The site on IscA, an Fe-S cluster assembly iron-binding protein from Micrococcales, mixes leucine and valine side chains with acidic residues and exposed loop backbone. A binder has to cover the nonpolar patches without stranding the polar groups beside them, which pay a price for leaving water unless they find new partners.

Target sequence: MLTVTDNAQAAVKGLTADQTLPESAGLRLSLADDPGKLEVAVVSQPQPTDQVVAGSDANVYVAEDCAEVLEDQTLDAGQTADGIGFSLVPQHAG

Starting nanobody (VHH): DVQLQASGGGSVQAGGSLRLSCVASQNILKLKWMGWYRQVPGSQRERVALIMGDLVTLAGSVEGRFTISRDNAKNSIYLQMNNLKPEDSAVYYCRAYKSGSYWGQGTQVTVSS

Predicted complex (target, then binder):
Amino acid sequence: MLTVTDNAQAAVKGLTADQTLPESAGLRLSLADDPGKLEVAVVSQPQPTDQVVAGSDANVYVAEDCAEVLEDQTLDAGQTADGIGFSLVPQHAG
Amino acid sequence: DVQLQASGGGSVQAGGSLRLSCVASQNILKLKWMGWYRQVPGSQRERVALIMGDLVTLAGSVEGRFTISRDNAKNSIYLQMNNLKPEDSAVYYCRAYKSGSYWGQGTQVTVSS
């Protein structure tokens, strides 16, 4: 299962802090229209088939179409020149 | 529809190597991701290695021994299996994802001690 760092949990909470969003709002990872790429989006709720990432204080959702590809990955976040960015890091040294 | 043909299985001694190939019936650049699974009788299919763009995901049990690669010109992915162990014996299946999953027929790998 995808894991989420404390940095990424904080980033998601910041992105979903809008008072107009429900408590189920979170970050959703899914396959992009571009083959071989992921889409990252703020959503108000998960899709029925989404995986809800366990052990994350912030809501993180993984679409069924990429859940297995992300099984051995960790979602991280950090400051970049353009603001907060998300990245994937293998859970095991590869 | 995507049709997949896996090959390269066989019998080897422990410590040996094999290379599996999977050829797709359409341009693999249009597929979302591809990979290899394996199954021993009486168990569920187990993920071995997946490739999506530049992202590679390997099962912990094969990390450091197996490598997945892609050749776009040949519409193929490969699984290089080194330092094979008897527990690697299984039928290996190729899988591709587009709007749903497509599976190949499988190729038997047998590793004897």

Nothing here is measured in a lab: the structures are modelled, and every effect is a computed call on the interface. Numbering runs sequentially along each chain rather than by an antibody scheme.

At the start, the binder's CDR1 residues K32 and W33 meet target L31, while its CDR2 residues L50, M52, L55 and T57 gather around target V69. Framework Y37 and CDR3 R95 engage target E68. Mutations are always in the binder, and each round is compared with the reference, the best design up to that point.

Round 1 tries M52L, and the predicted outcome against the reference is a wash. The CDR2 leucine keeps methionine's contacts with target G36, L38 and V69 and adds K37, while binder K32 picks up a backbone hydrogen bond to target G36. These similarly sized nonpolar side chains seem to do the same job. The starting design remains the reference.

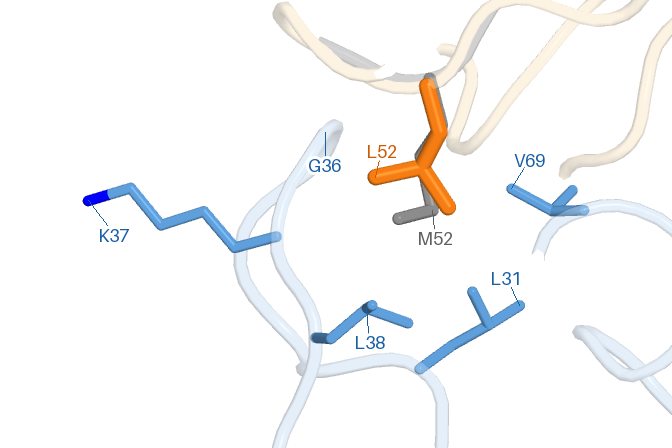
M52L beside target G36, K37, L38 and V69, with the old side chain gray, the new one orange and target residues blue. Dashes in these pictures mark polar contacts in a single prediction; the description keeps to bonds found in a majority of the models.

Under K32H, in round 2, predicted affinity goes up. Lysine lies against target L31 and hydrogen-bonds to the backbone of A32. Histidine keeps L31, adds P35 and bonds to the G36 backbone instead, although binder W33 loses touch with target L31. A compact ring that can both pack and hydrogen-bond plausibly suits this loop better than a flexible charged chain. K32H is carried forward.

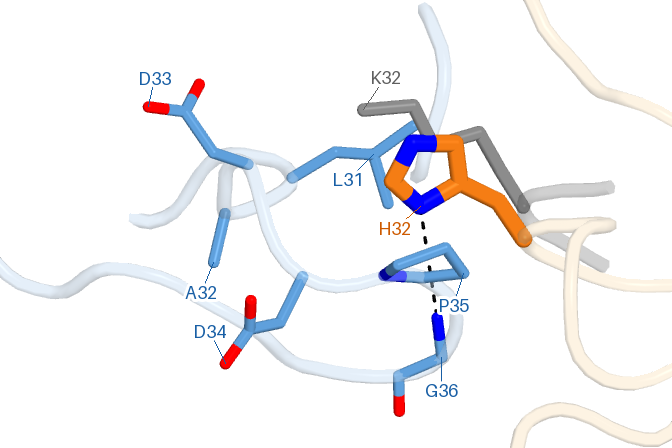
K32H beside the target stretch from L31 to G36.

Round 3 brings M52L/A59V/G100R, which is predicted to make the binder stick more tightly. L52 again adds target K37, position 59 still only grazes target D72, and CDR3 position 100 makes no lasting contact. Binder H32 moves its hydrogen bond from the target's G36 backbone to A32, W33 regains target L31, and L55 loses target Q73. M52L was neutral alone in the starting design, and these contacts do not single out a cause. All three mutations join the reference.

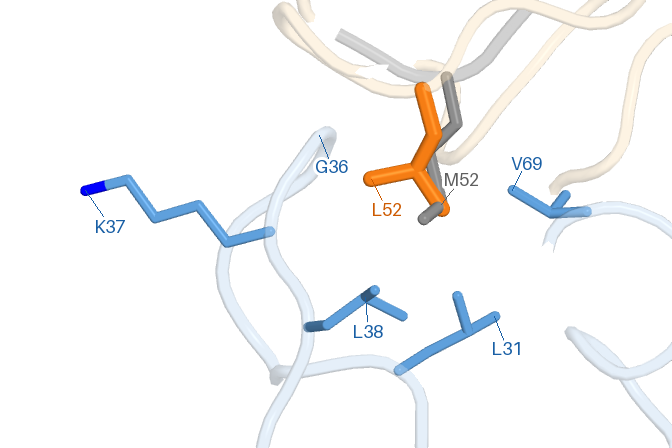
M52L among target L31, G36, K37, L38 and V69.

Computed binding with H32K, in round 4, worsens sharply. The restored lysine touches target L31 and bonds to the backbones of A32 and D33, but gives up histidine's packing on P35 and the main-chain hydrogen bond to G36. This agrees with round 2 and suggests that fit against the loop matters more than a positive charge near its aspartates. H32 stays.

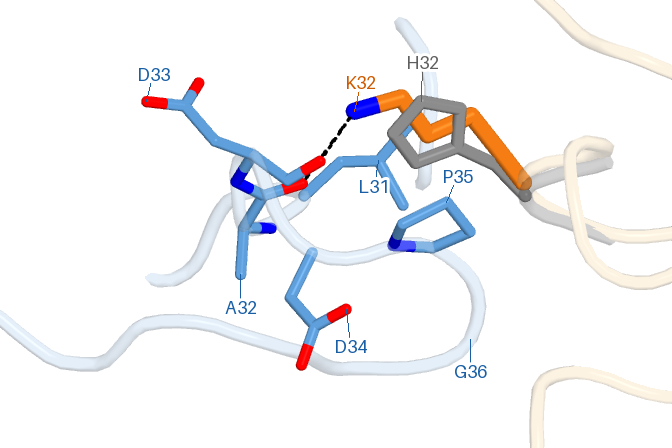
H32K with target L31, A32, D33, P35 and G36.

In round 5, L50Y is expected to weaken the complex greatly. Leucine rests on target E68 and V69, whereas the tyrosine variant has no reliable docked arrangement from which to read contacts. A large, rigid phenol may simply not fit against this helix. The reference is unchanged.

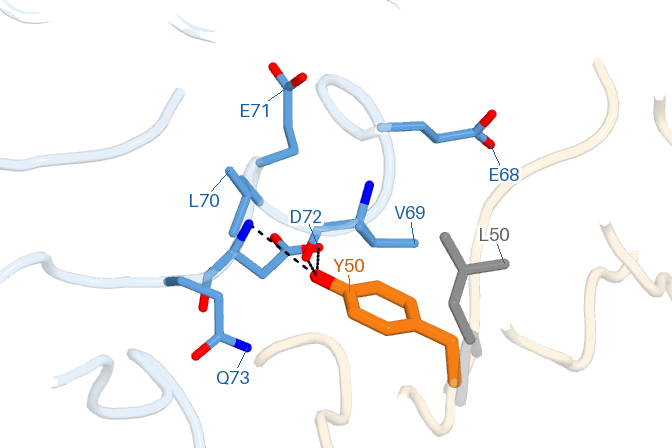
L50Y next to target E68 through Q73.

For L31P/L52P/T57S/L58S, round 6, the predicted outcome is a large loss. The model cannot place this variant with confidence. In the reference, binder L31 and L58 are peripheral, L52 fills the patch around target L38, and T57 hydrogen-bonds to target V69 and Q73. Prolines remove backbone NH groups and could distort either CDR, but no single mutation can be blamed. The set is dropped.

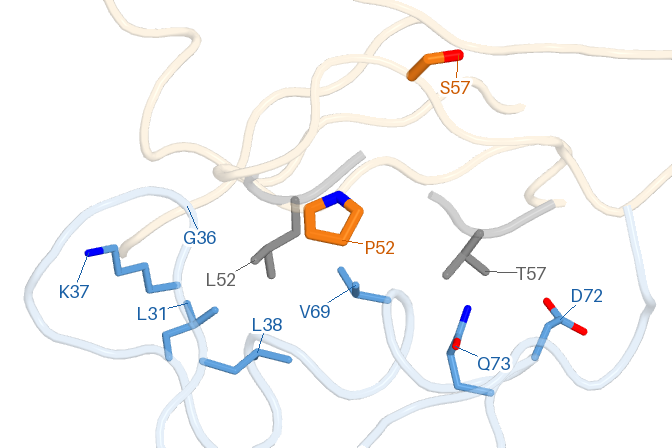
L52P and T57S laid onto the reference pose, near target L38, V69, D72 and Q73.

Under K30L/L50E/L52T/Y97W, round 7, modelled affinity falls steeply. No dependable pose emerges. Both leucines that cover target V69 become polar, with a glutamate placed where it could repel target E68. Binder Y97, which lies on target L31 and D65, also grows, while K30 had little contact to lose. Several causes are plausible, and none of the mutations is kept.

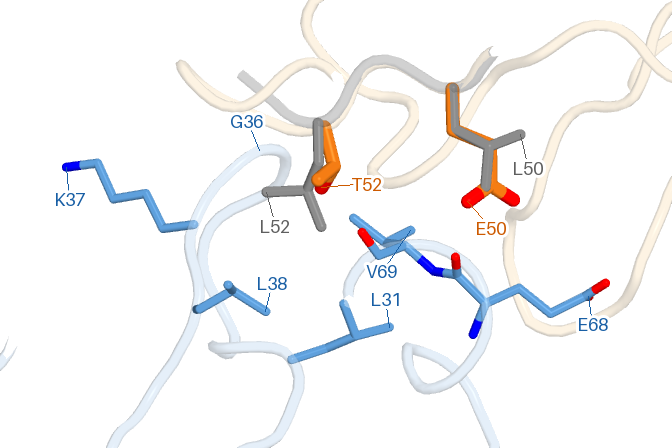
L52T and L50E laid onto the reference pose, near target L38, E68 and V69.

Round 8 tests H32Y, which is predicted to make the binder stick far less tightly. Tyrosine retains the packing on target L31 and P35 and the main-chain bond to G36, but its other hydrogen bond goes to the D33 backbone instead of A32. Binder W33 also loses target L31. A ring alone is evidently not enough, and the longer one may disturb its neighbour. Histidine is retained.

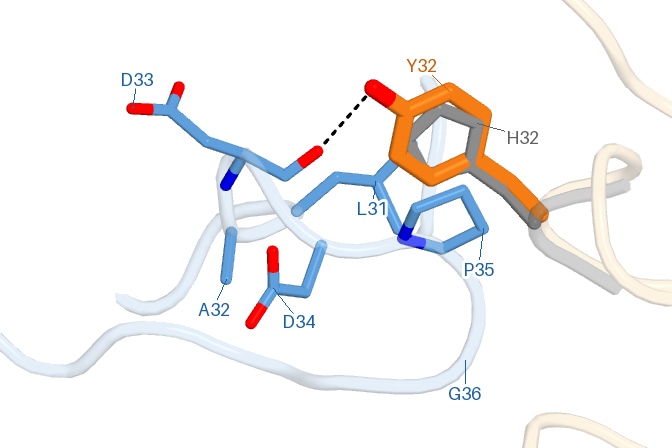
H32Y against target L31, A32, D33, P35 and G36.

With L31I/T57S/L58Y/V59A, in round 9, predicted binding improves. Serine keeps threonine's hydrogen bond to the target V69 backbone, now packs on V69, and bonds to D72 instead of Q73. Binder Y58 reaches target D72 through a backbone hydrogen bond, I31 stays peripheral, and A59 has no steady contact. Binder L55 regains target Q73, while R47 loses a salt bridge to target D72. CDR2 may be seated better, though the credit belongs to the set, which becomes the reference.

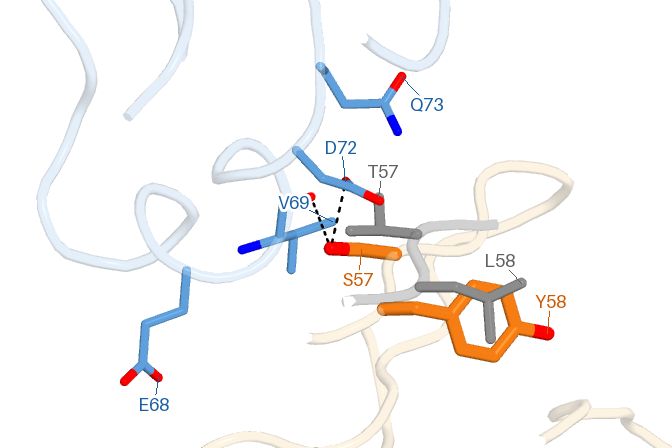
T57S and L58Y facing target E68, V69, D72 and Q73.

In round 10, L52Y/G53Q/L55Q is expected to weaken the complex severely. The variant's position on the target is uncertain. It enlarges the leucine that sits on target G36, K37, L38 and V69, adds a side chain next to G36, and puts an amide where leucine covered V69 and Q73. Crowding and lost nonpolar cover are both possible. The reference stands.

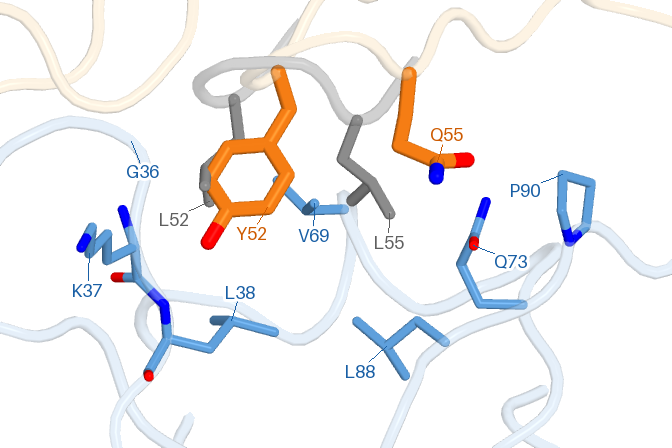
L52Y and L55Q near target G36, L38, V69 and Q73.

The computed outcome for K30T, round 11, is a draw with the reference. Lysine and threonine both merely brush target P35, so neither length nor charge appears to matter much at this edge of CDR1. K30T is not adopted.

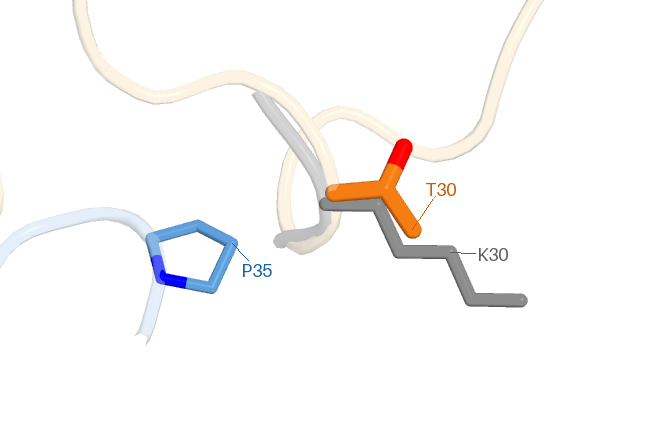
K30T beside target P35.

Under W33G, in round 12, predicted affinity drops heavily. Tryptophan spans target L31 and V69 and hydrogen-bonds to the D65 backbone. Glycine offers neither the broad surface nor the indole NH, and the model finds no convincing pose. This lone mutation marks W33 as a likely anchor, and it stays.

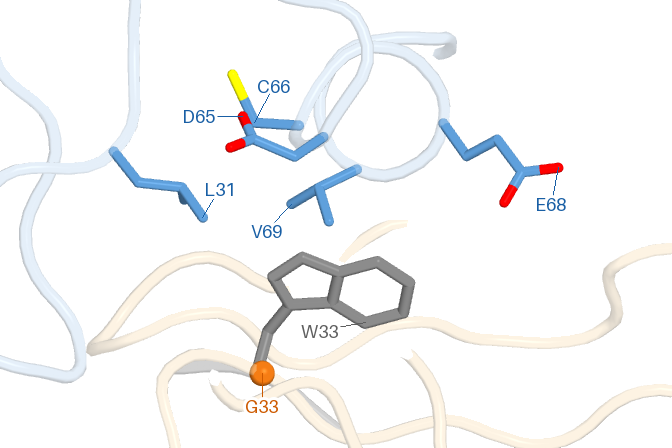
W33G laid onto the reference pose, with target L31, D65, E68 and V69.

Round 13 applies L50F/S57E/Y97F, predicted to loosen the binder's hold greatly. There is no trustworthy pose to inspect. An aromatic at position 50 echoes round 5, and glutamate replaces a serine that bonded to target D72, potentially setting acid against acid. Position 97 loses only its hydroxyl, an effect that cannot be separated here. All three are discarded.

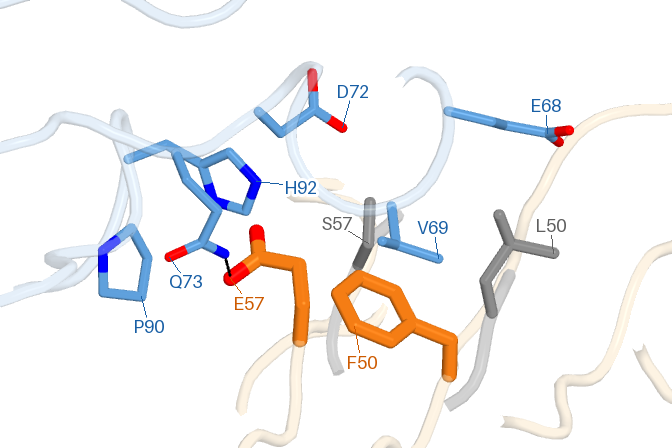
S57E and L50F near target E68, V69, D72 and Q73.

Modelled binding with K30F/H32L/L50R/Y97K, round 14, is much worse. The complex is too uncertain to assign new contacts. Besides changing the peripheral K30, the set removes the binder's hydrogen-bonding imidazole and puts charges where L50 and Y97 covered target V69 and L31. Nearby acids apparently do not make up for this, and the reference is kept.

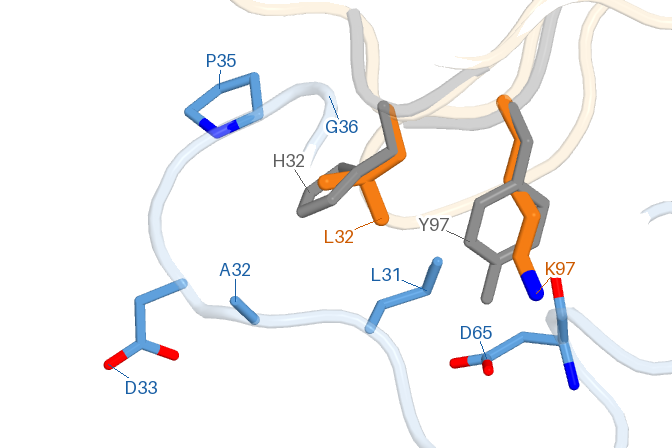
H32L and Y97K laid onto the reference pose, near target L31, P35, G36 and D65.

In round 15, L29F/W33Y/L52F/L55V is expected to weaken the complex by a wide margin. Binder Y33 still packs on target L31 and V69 but lacks the bond to the D65 backbone. F52 adds target L31, V55 loses target V69, and F29 stays marginal. Binder S57 also comes away from target V69 and R47 from target E68, while E63 gains target G94. The larger residue at 52 and shorter one at 55 may unseat CDR2, but the causes are entangled. Nothing is carried forward.

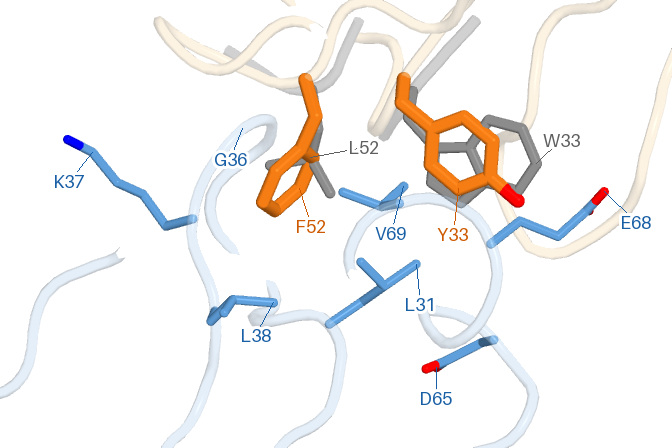
L52F and W33Y among target L31, L38, D65 and V69.

For L29A/K30M/L50V/Y97R, round 16, the predicted outcome is a loss. Valine keeps target V69 but no longer reaches E68, and arginine keeps target D65 but not L31. Binder positions 29 and 30 still skim target P35, and H32 loses its bond to the target A32 backbone. Thinner packing at 50 and 97 is a reasonable, unisolated explanation. The set is left behind.

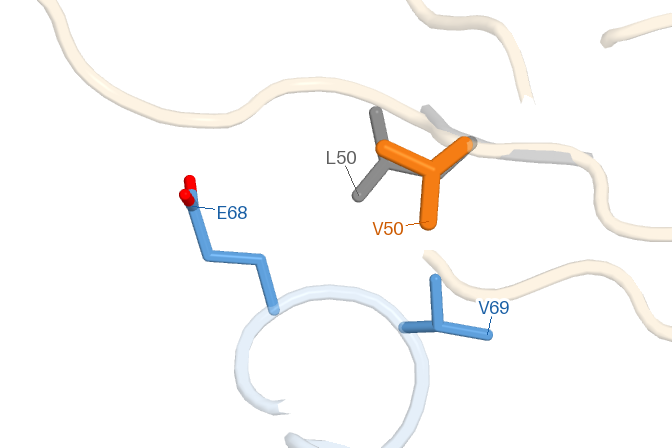
L50V against target E68 and V69.

Under R95L, in round 17, computed affinity goes far down. The CDR3 arginine forms a salt bridge with target E68, which leucine cannot do, and the variant yields no credible pose. A carboxylate surrounded by binder residues probably needs that countercharge. R95 remains.

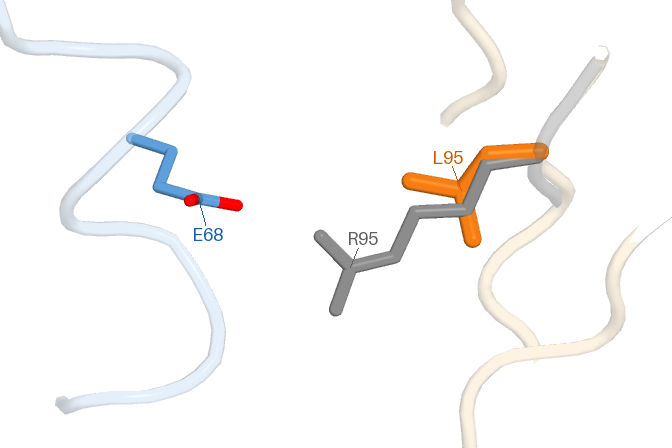
R95L laid onto the reference pose, beside target E68.

Round 18 introduces G53K, which is predicted to make the binder stick less tightly. Lysine packs on target G36, which glycine only grazed, but binder H32 loses its main-chain bond to that residue and binder L52 loses target K37. The added side chain seems to disturb better contacts than it makes. Glycine stays.

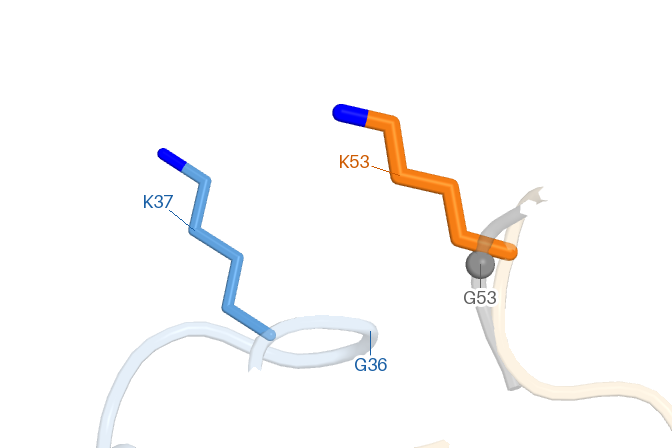
G53K next to target G36 and K37.

The best design overall is the reference set in round 9, which differs from the start by L31I/K32H/M52L/T57S/L58Y/G100R. Its modelled interface is confident, and its predicted binding is far better than the starting design's.

Final sequence: DVQLQASGGGSVQAGGSLRLSCVASQNILKIHWMGWYRQVPGSQRERVALILGDLVSYAGSVEGRFTISRDNAKNSIYLQMNNLKPEDSAVYYCRAYKSRSYWGQGTQVTVSS

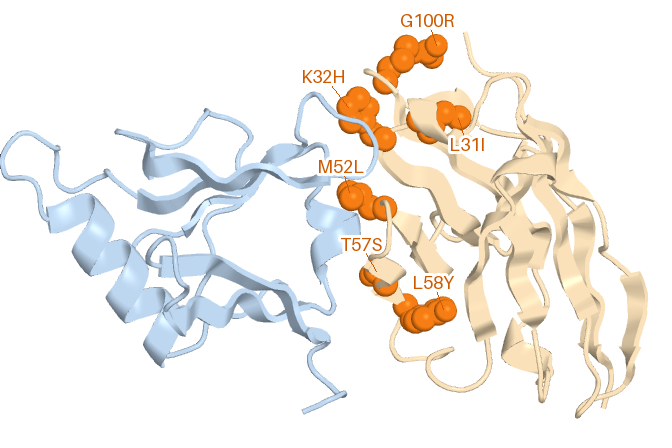
The whole final complex, with the target pale blue, the binder pale orange and side chains that differ from the start as orange spheres.

The predictions favor a binder that covers target L31 and V69 while satisfying the polar groups around them. Single mutations give the firmest guidance. Binder position 33 wants tryptophan's broad face and its bond to the target D65 backbone. Position 95 wants arginine opposite target E68, which binder Y37 also hydrogen-bonds. At 32, histidine fits the target's L31 to G36 loop better than lysine or tyrosine. Leucine beats tyrosine at 50, glycine beats lysine at 53, and either leucine or methionine serves at 52.

Evidence from combined mutations is softer. It favors keeping the binder's L55 over target V69 and Y97 over target L31, and using S57 with Y58 near target D72. Binder position 30 tolerates threonine, and R100 has no demonstrated role. The things to avoid are aromatic or charged residues at 50, proline or extra bulk at 52, acids facing target E68 or D72, and any added contact that costs the backbone hydrogen bonds around it.